User: The target is a Mor transcription activator family protein from Carnobacteriaceae.

Target sequence: MNLVSIAHDYVIEVIGEDKFNELCEKYAGHTLYFPKKRNPFNTTNERNEWIFKAFMSGRGYEFIANEVGLQRDTVIRIIKECTKTKKESLK

Starting antibody Fv, numbered sequentially along each chain: VH: QVQLVQSGAEVKKPGSSVKVSCKASGYDFDEEIIHWVRQAPGQGLEWMGVIVHEVGFIDYNQRFKGRVTITADESTSTAYMELSSLRSEDTAVYYCARSPLGELALPYWGQGTLVTVSS VL: DIVMTQTPLSLSVTPGQPASISCRSSRSVVDDFGTIDVHWYLQKPGQSPQLLIYKVSNRFIGVPDRFSGSGSGTDFTLKISRVEAEDVGVYYCSQSLQGRNTFGQGTKLEIK

The two are predicted to dock like this:
Amino acid sequence: MNLVSIAHDYVIEVIGEDKFNELCEKYAGHTLYFPKKRNPFNTTNERNEWIFKAFMSGRGYEFIANEVGLQRDTVIRIIKECTKTKKESLK
Amino acid sequence: QVQLVQSGAEVKKPGSSVKVSCKASGYDFDEEIIHWVRQAPGQGLEWMGVIVHEVGFIDYNQRFKGRVTITADESTSTAYMELSSLRSEDTAVYYCARSPLGELALPYWGQGTLVTVSS
Amino acid sequence: DIVMTQTPLSLSVTPGQPASISCRSSRSVVDDFGTIDVHWYLQKPGQSPQLLIYKVSNRFIGVPDRFSGSGSGTDFTLKISRVEAEDVGVYYCSQSLQGRNTFGQGTKLEIK
């Protein structure tokens, strides 16, 4: 997890001053964490299928973890479970 | 320095089985993809299958499905390929090859194991 | 399975001259992430194969810059700008889509 301090002018450049002022009024004094990647998946199953497809395409665990915002060991566990489920479906 | 050392040459009779070992040194066995490739005399390379032992993933070339079994022993850093119901056309040099996760190319190869199947 | 077809199957080259080997896949080898996992190997006489080029155009460490790879779609090419005596052997292309490998038939390179 990487925490990055962002200057106010940079945020204003992205969303505009009106939106920035609206955030300041609503969330004054709070801190916002920006993850490396927003979760683009609707379900855990969809995310896990993407992880397994990336693994099957030869992507390493660290690359996959960074892309989906998970820890490396969590990615390994998910791949192990996907592999097990694939074996069961072939019985 | 990565090294893959294979078991020695074998002479087998038709109908028997052979198990070739591939011991890895100089790398972390847990993060490796091990492939098996064979080469009949004067012929090209033929992929047999792959194992990623850390996640239990195994896949085989359909031509060998049912006759080939690929396994690994983490405690000895050794992968195995067993080919059953041997025929004379299975005479070949059998290679193990390593592919680190994040790459699908095969940069590291064992020395090869000649398996001769003759009556 | 994806078939990799090499041409020519044999070539004889005067030292210092260029050489070109083509490899064609029977269907697309582009993965779901836009990567083309086509690789080139050299097997020198009496040796195990060695990796030359991975992912179409990337030279493996220690491979001389006279070797280059290119291609897209289903057509891939290995070029040697100036063939040297040490380049003798059999060249194989491969694809490794989804971790499943197929190799071309091999191209034997000889020195005239």

All structures and binding outcomes here are computed predictions, not measurements.

Should a mutant with heavy-chain Glu54 to Gly and light-chain Phe60 to Tyr bind worse than the starting design?

Model: No, it should bind about the same, so the start remains the incumbent. Glu54 rests against target Ile76, whereas glycine only grazes target Lys80, suggesting that the Ile76 contact is dispensable. Light-chain position 60 has no lasting target contact with either ring.

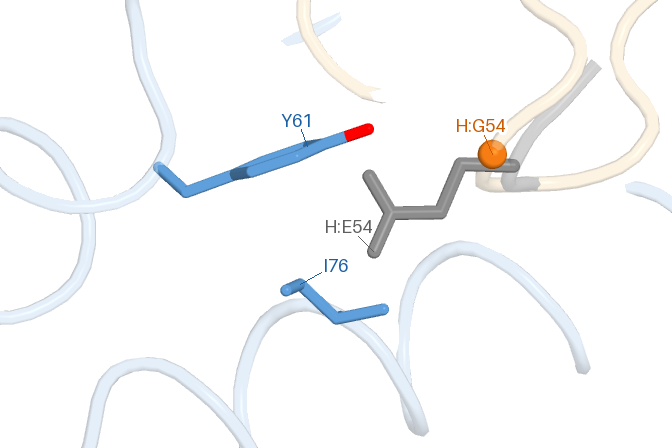
Heavy-chain Glu54 to Gly near target Tyr61 and Ile76, with the old side chain gray, the new orange and target residues blue. Only one of the repeated predictions is pictured each time, with dashes for its possible hydrogen bonds; the text follows the consensus of the predictions, so the two can differ.

User: Do light-chain Asp32 to Asn and Thr35 to Ile improve binding?

Model: No, they are predicted to be roughly neutral, and the incumbent stays. Asn32 gives up a faint touch on target Lys53. Isoleucine lacks threonine's hydroxyl and loses the hydrogen bond to target Arg59. A new backbone hydrogen bond between light-chain Gly99 and target Met56 may compensate.

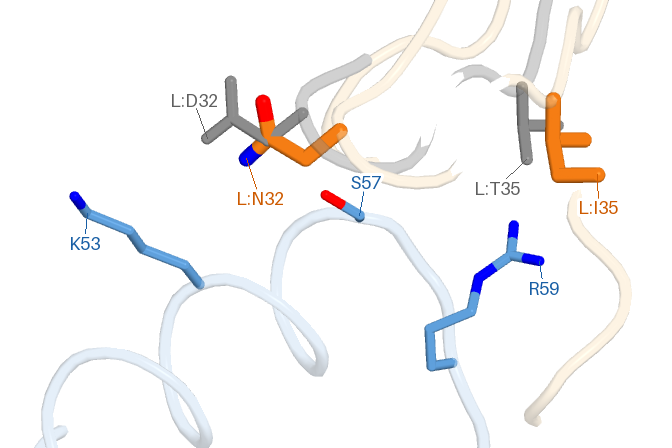
Light-chain Thr35 to Ile and Asp32 to Asn, with target Lys53, Ser57 and Arg59.

User: How would binding shift with heavy-chain Val55 to Ile and light-chain Asp37 to Thr?

Model: It would likely weaken, so neither is kept. Val55 nestles among target Phe55, Tyr61, Ile79 and Lys80, while Asp37 only brushes target Ser57. The mutant cannot be placed reliably on the target, so crowding by the larger isoleucine is only a guess.

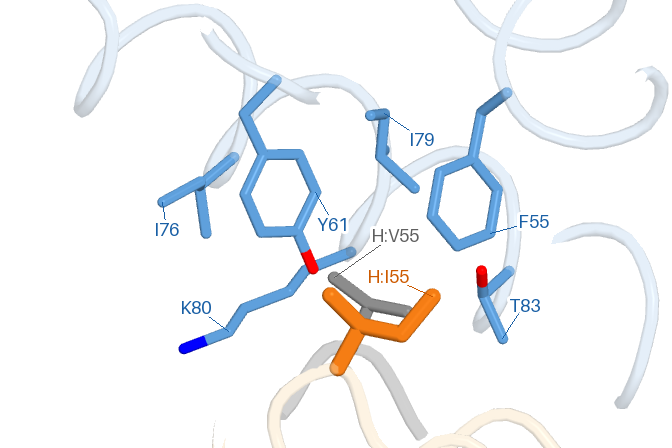
Heavy-chain Val55 to Ile, with target Phe55, Tyr61, Ile76, Ile79, Lys80 and Thr83.

User: Do heavy-chain Gly56 to Asp and light-chain Asp37 to Gln impair binding?

Model: No, predicted binding improves, and this mutant becomes the incumbent. Asp56 keeps glycine's light contact with target Thr83 and Lys87 and also approaches Lys80. Gln37 skims target Ser57 as aspartate did. An acid near lysines is plausibly favorable, but these faint contacts do not show which change helps.

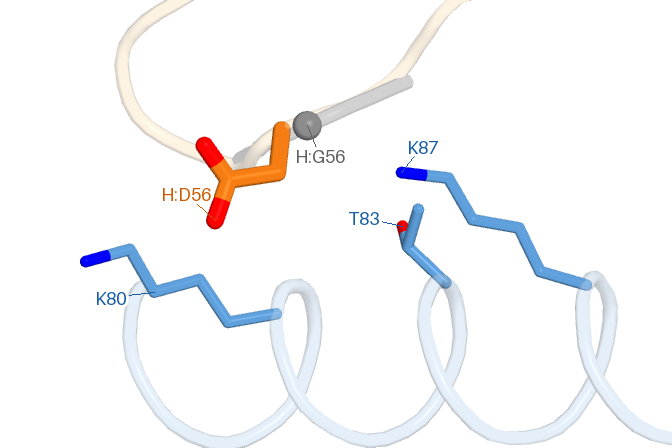
Heavy-chain Gly56 to Asp, with target Lys80, Thr83 and Lys87.

User: Is the mutant with heavy-chain Leu104 to Met and light-chain Thr35 to Ala predicted to be the better binder?

Model: No, it is predicted to be worse and is dropped. Met104 lies against target Ser57 and Gly58 just as leucine does, and Ala35 loses what is by now a marginal contact with target Arg59. Branched leucine may fit better than flexible methionine, but the contacts explain little.

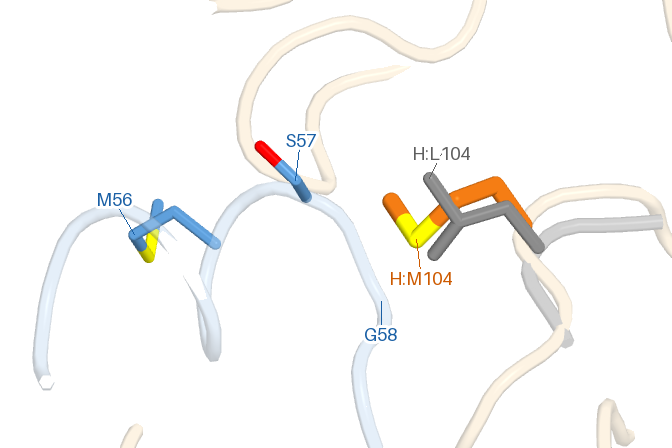
Heavy-chain Leu104 to Met, with target Met56, Ser57 and Gly58.

User: Should heavy-chain Gly102 to Lys with light-chain Phe33 to Ile bind worse than the incumbent?

Model: Yes, it should bind worse, so the incumbent stands. Phe33 spreads across target Trp50, Lys53, Ala54, Ser57 and Arg59. Isoleucine retains only Ser57 and Arg59, although light-chain Asp32 now leans on Lys53. Lys102 preserves the backbone hydrogen bond to target Gly58. Lost hydrophobic contact with Trp50 and Ala54 may be the cost, as may a positive charge near Arg59.

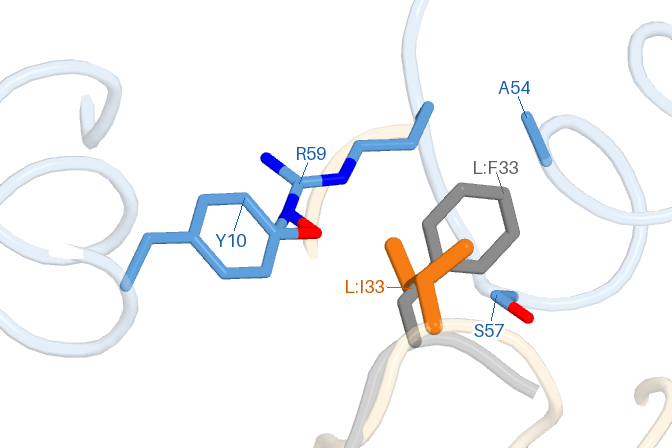
Light-chain Phe33 to Ile, with the old binder overlaid on the new pose and target Tyr10, Ala54, Ser57 and Arg59 drawn.

User: Do heavy-chain Glu31 to Asp and light-chain Gly99 to Met improve binding?

Model: Yes, the predicted gain is large, and both enter the incumbent. Asp31 keeps glutamate's salt bridge to target Arg72 and its contact with Tyr61. Gly99 hardly reaches target Met56, whereas methionine settles against both Phe55 and Met56. Covering that hydrophobic patch is the likelier explanation, though neither change is tried alone.

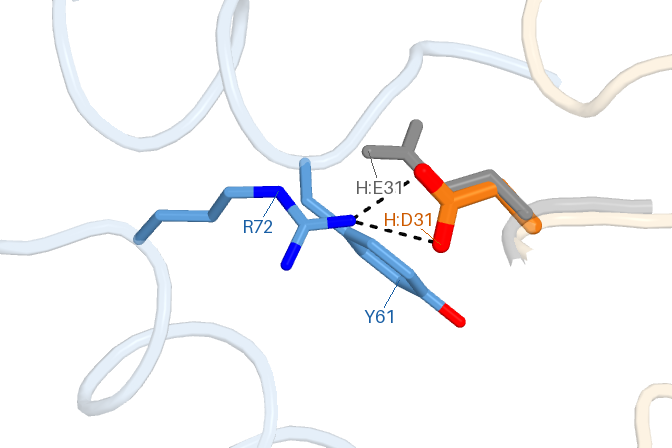
Heavy-chain Glu31 to Asp, with target Tyr61 and Arg72.

User: How would binding shift with heavy-chain Val52 to Asn and light-chain Gln98 to Asn?

Model: It would likely weaken, and both are set aside. Asn52 still meets target Phe55 and adds a hydrogen bond to Tyr61, but heavy-chain Leu101 loses Phe55. The shorter Asn98 scarcely reaches target Met56, which glutamine lies against. The new bond apparently cannot repay the thinner cover over this hydrophobic patch.

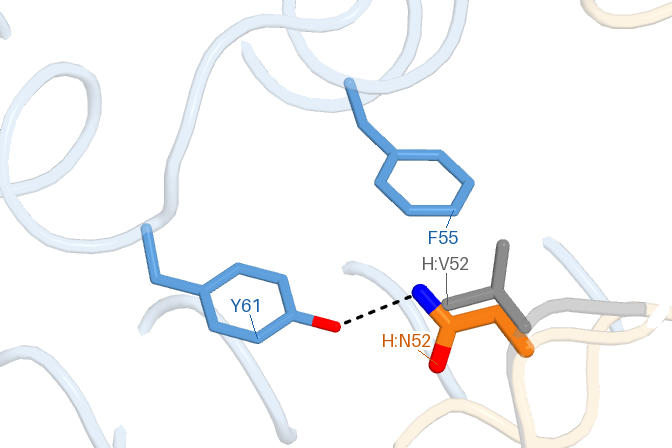
Heavy-chain Val52 to Asn, with target Phe55 and Tyr61.

User: Do heavy-chain Phe57 to Leu and Leu104 to Glu impair binding?

Model: Yes, severely in the prediction, so neither is kept. Phe57 spans target Phe55, Met56 and Thr83, while leucine reaches only Met56. Glu104 keeps target Gly58 and gains a salt bridge to Arg59, but loses Ser57. Contact with target Tyr61 also passes from heavy-chain Asp31 to Glu54. The added charge pair seems a poor trade for the lost nonpolar contact.

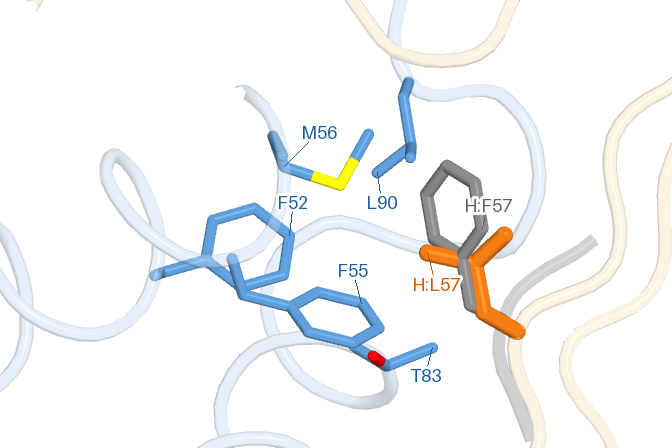
Heavy-chain Phe57 to Leu, with target Phe52, Phe55, Met56, Thr83 and Leu90.

User: Is the mutant with heavy-chain Glu54 to Gln and light-chain Asp32 to Pro predicted to be the better binder?

Model: No, it is predicted to be comparable, leaving the incumbent in place. Gln54 keeps target Ile76 and adds Tyr61, and Pro32 sits against target Lys53, which aspartate only grazes. Heavy-chain Asp31 loses its salt bridge to target Arg72, perhaps offsetting those gains. Once again, neither changed position seems to need its acid.

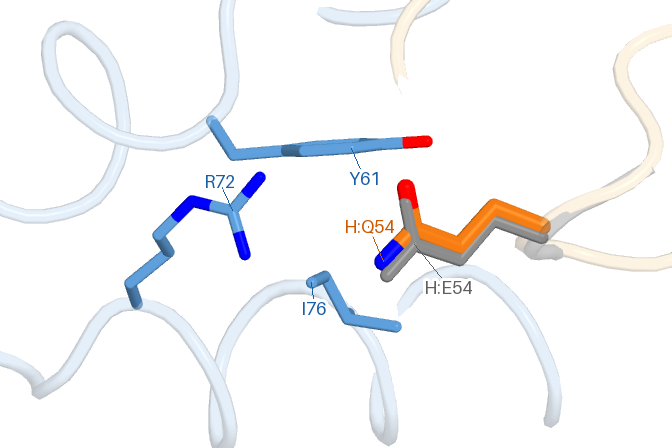
Heavy-chain Glu54 to Gln, with target Tyr61, Arg72 and Ile76.

User: Should heavy-chain Val55 to Glu with Asp56 to Tyr bind worse than the incumbent?

Model: Yes, it should bind far worse, and it is discarded. Val55 fills a hydrophobic hollow of target Phe55, Tyr61, Ile76 and Ile79. Glutamate finds no stable contact, probably because burying a charge there is costly. Tyr56 trades a backbone hydrogen bond to target Lys87 for contact with Ile76 and Lys80. Heavy-chain His53 gains Tyr61, but Glu54 loses Ile76 and Leu101 loses Phe55.

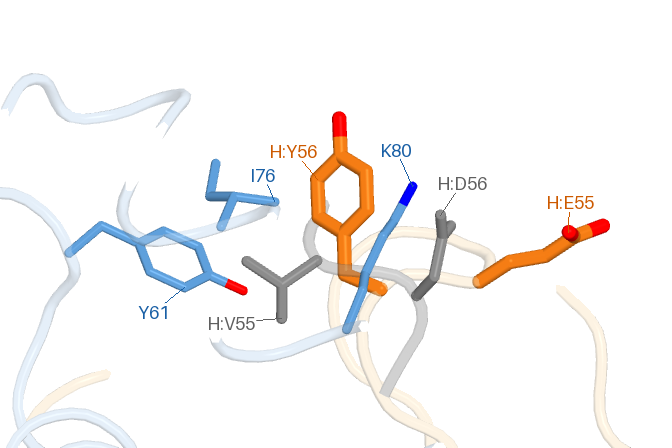
Heavy-chain Val55 to Glu and Asp56 to Tyr, with the old binder overlaid on the new pose and target Tyr61, Ile76 and Lys80 drawn.

User: Do heavy-chain Val52 to Pro and Leu101 to Gln improve binding?

Model: No, predicted binding is much worse, so the incumbent holds. Pro52 still touches target Phe55, but Gln101 loses leucine's contacts with Phe55 and Tyr61, keeping only Gly60. Heavy-chain Val55 loses target Ile76 and light-chain Asp31 loses Ser57, while heavy-chain His53 gains a backbone hydrogen bond to Tyr61. A polar amide may suit these rings poorly, and proline may distort its loop.

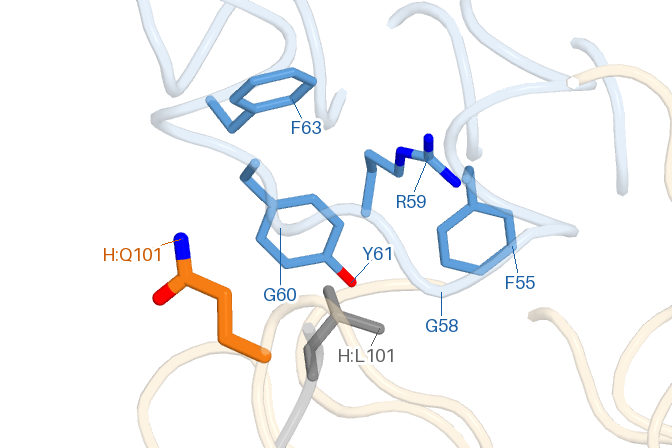
Heavy-chain Leu101 to Gln, with target Phe55, Gly58, Arg59, Gly60, Tyr61 and Phe63.

User: How would binding shift with heavy-chain Val55 to Pro and Gly102 to Phe?

Model: It would likely weaken sharply, and both are rejected. Pro55 keeps target Phe55 and Ile79 and picks up Lys80, but loses Tyr61 and Ile76. Phe102 gives up the backbone hydrogen bond to target Gly58 and merely skims the Gly58 to Gly60 loop. Heavy-chain Glu54 gains a backbone hydrogen bond to Tyr61, yet proline's poorer fit or phenylalanine's bulk presumably outweighs it.

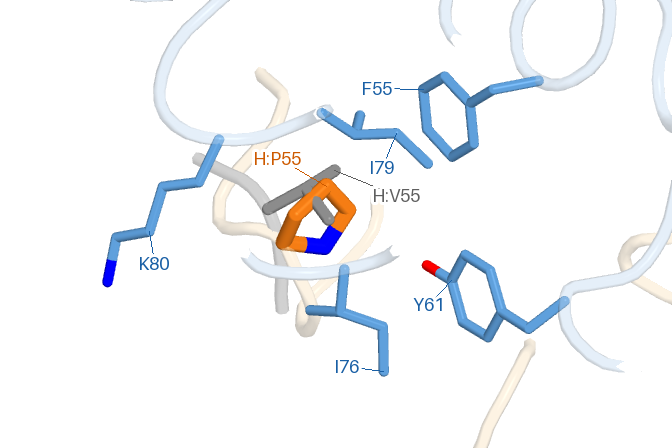
Heavy-chain Val55 to Pro, with target Phe55, Tyr61, Ile76, Ile79 and Lys80.

User: Do heavy-chain Asp31 to Tyr and Asp56 to Val impair binding?

Model: Yes, predicted binding is impaired, so both aspartates stay. Tyr31 lies against target Arg72 without the salt bridge and loses Tyr61. Val56 loses the backbone hydrogen bond to target Lys87 and only brushes Thr83, while light-chain Met99 slips off target Met56. Removing acids beside basic target residues may contribute.

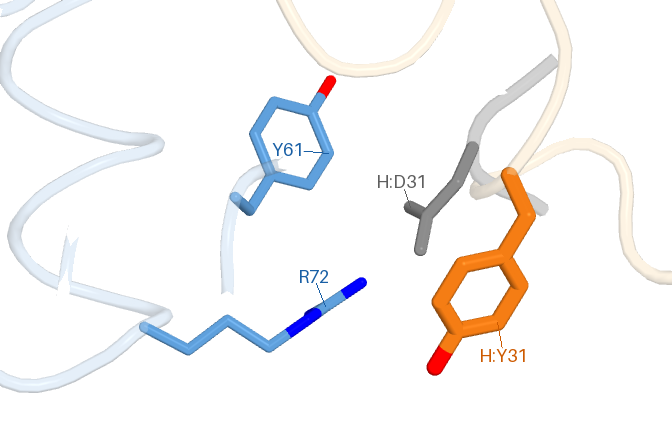
Heavy-chain Asp31 to Tyr, with target Tyr61 and Arg72.

User: Is the mutant with heavy-chain Phe57 to Gln and Leu104 to Lys predicted to be the better binder?

Model: No, it is predicted to be far worse and is not kept. Gln57 still reaches target Phe55, Met56 and Thr83, even hydrogen bonding to Thr83, and heavy-chain Asp56 gains a salt bridge to target Lys80. But an amide probably cannot replace an aromatic face. Lys104 also abandons target Ser57 and Gly58, perhaps repelled by Arg59.

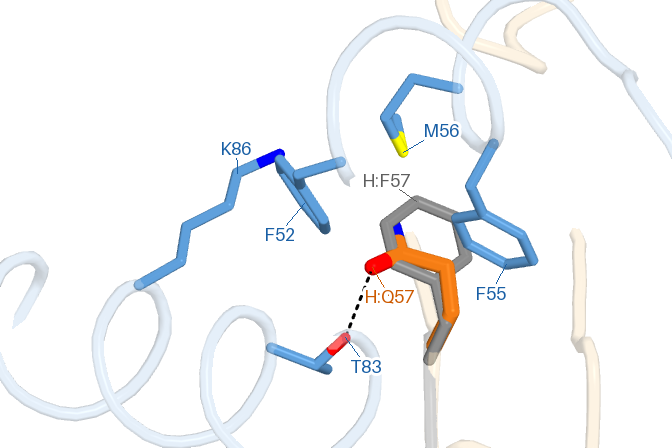
Heavy-chain Phe57 to Gln, with target Phe52, Phe55, Met56, Thr83 and Lys86.

User: Should heavy-chain Leu101 to Val with light-chain Phe33 to Leu bind worse than the incumbent?

Model: No, it should bind better, and it becomes the incumbent. Val101 keeps target Tyr61 but releases Phe55 and Gly60. Leu33 releases target Lys53 and Ser57 but keeps Arg59 and, unlike isoleucine, Trp50 and Ala54. Light-chain Asp32 gains a backbone hydrogen bond to Ser57, while heavy-chain Gly102 loses its bond to Gly58. Smaller hydrophobic side chains may let the loops settle better, but the contacts do not clearly explain the gain.

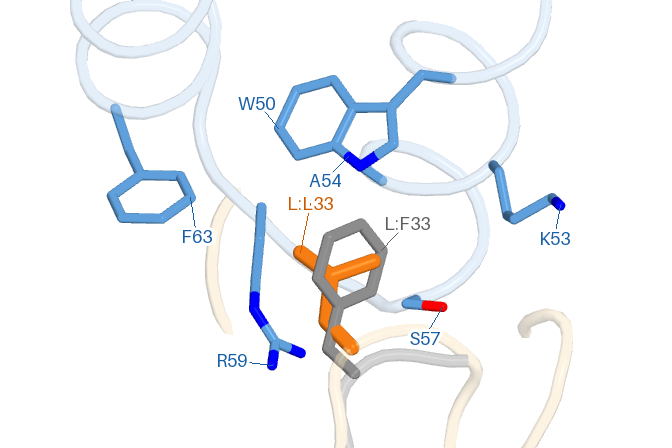
Light-chain Phe33 to Leu, with target Trp50, Lys53, Ala54, Ser57, Arg59 and Phe63.

User: Which design is best overall, and what does this target want from a binder?

Model: That last mutant is best, with a confidently modelled interface and far better predicted binding than the start. It carries heavy-chain Glu31 to Asp, Gly56 to Asp and Leu101 to Val, plus light-chain Phe33 to Leu, Asp37 to Gln and Gly99 to Met.

Final sequence: VH: QVQLVQSGAEVKKPGSSVKVSCKASGYDFDDEIIHWVRQAPGQGLEWMGVIVHEVDFIDYNQRFKGRVTITADESTSTAYMELSSLRSEDTAVYYCARSPVGELALPYWGQGTLVTVSS VL: DIVMTQTPLSLSVTPGQPASISCRSSRSVVDDLGTIQVHWYLQKPGQSPQLLIYKVSNRFIGVPDRFSGSGSGTDFTLKISRVEAEDVGVYYCSQSLQMRNTFGQGTKLEIK

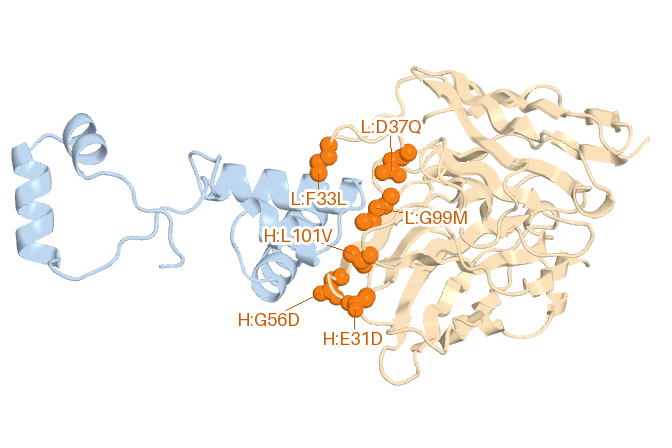
The final complex, with the target pale blue, the binder pale orange and side chains that differ from the start as orange spheres.

Since changes come in pairs, preferences at single positions are inferences. The predictions favor hydrophobic cover over target Phe55, Met56, Tyr61, Ile76 and Ile79. That means compact valines at heavy-chain 52, 55 and 101, an aromatic ring at heavy-chain 57 and methionine at light-chain 99, with light-chain Gln98 reaching Met56. They also favor leucine at heavy-chain 104 against target Ser57 and Gly58, and at light-chain 33 against target Trp50 and Ala54.

Around this core, they favor acids facing basic target residues: heavy-chain Asp31 at Arg72, light-chain Asp31 at Arg59 and, less certainly, heavy-chain Asp56 near Lys80 and Lys87. Heavy-chain 54 and light-chain 32 appear tolerant.

The predictions argue against polar or charged replacements for the hydrophobic core, prolines at heavy-chain 52 or 55, and bulk at heavy-chain 102. A new hydrogen bond or salt bridge is not expected to make up for losing the core's hydrophobic fit.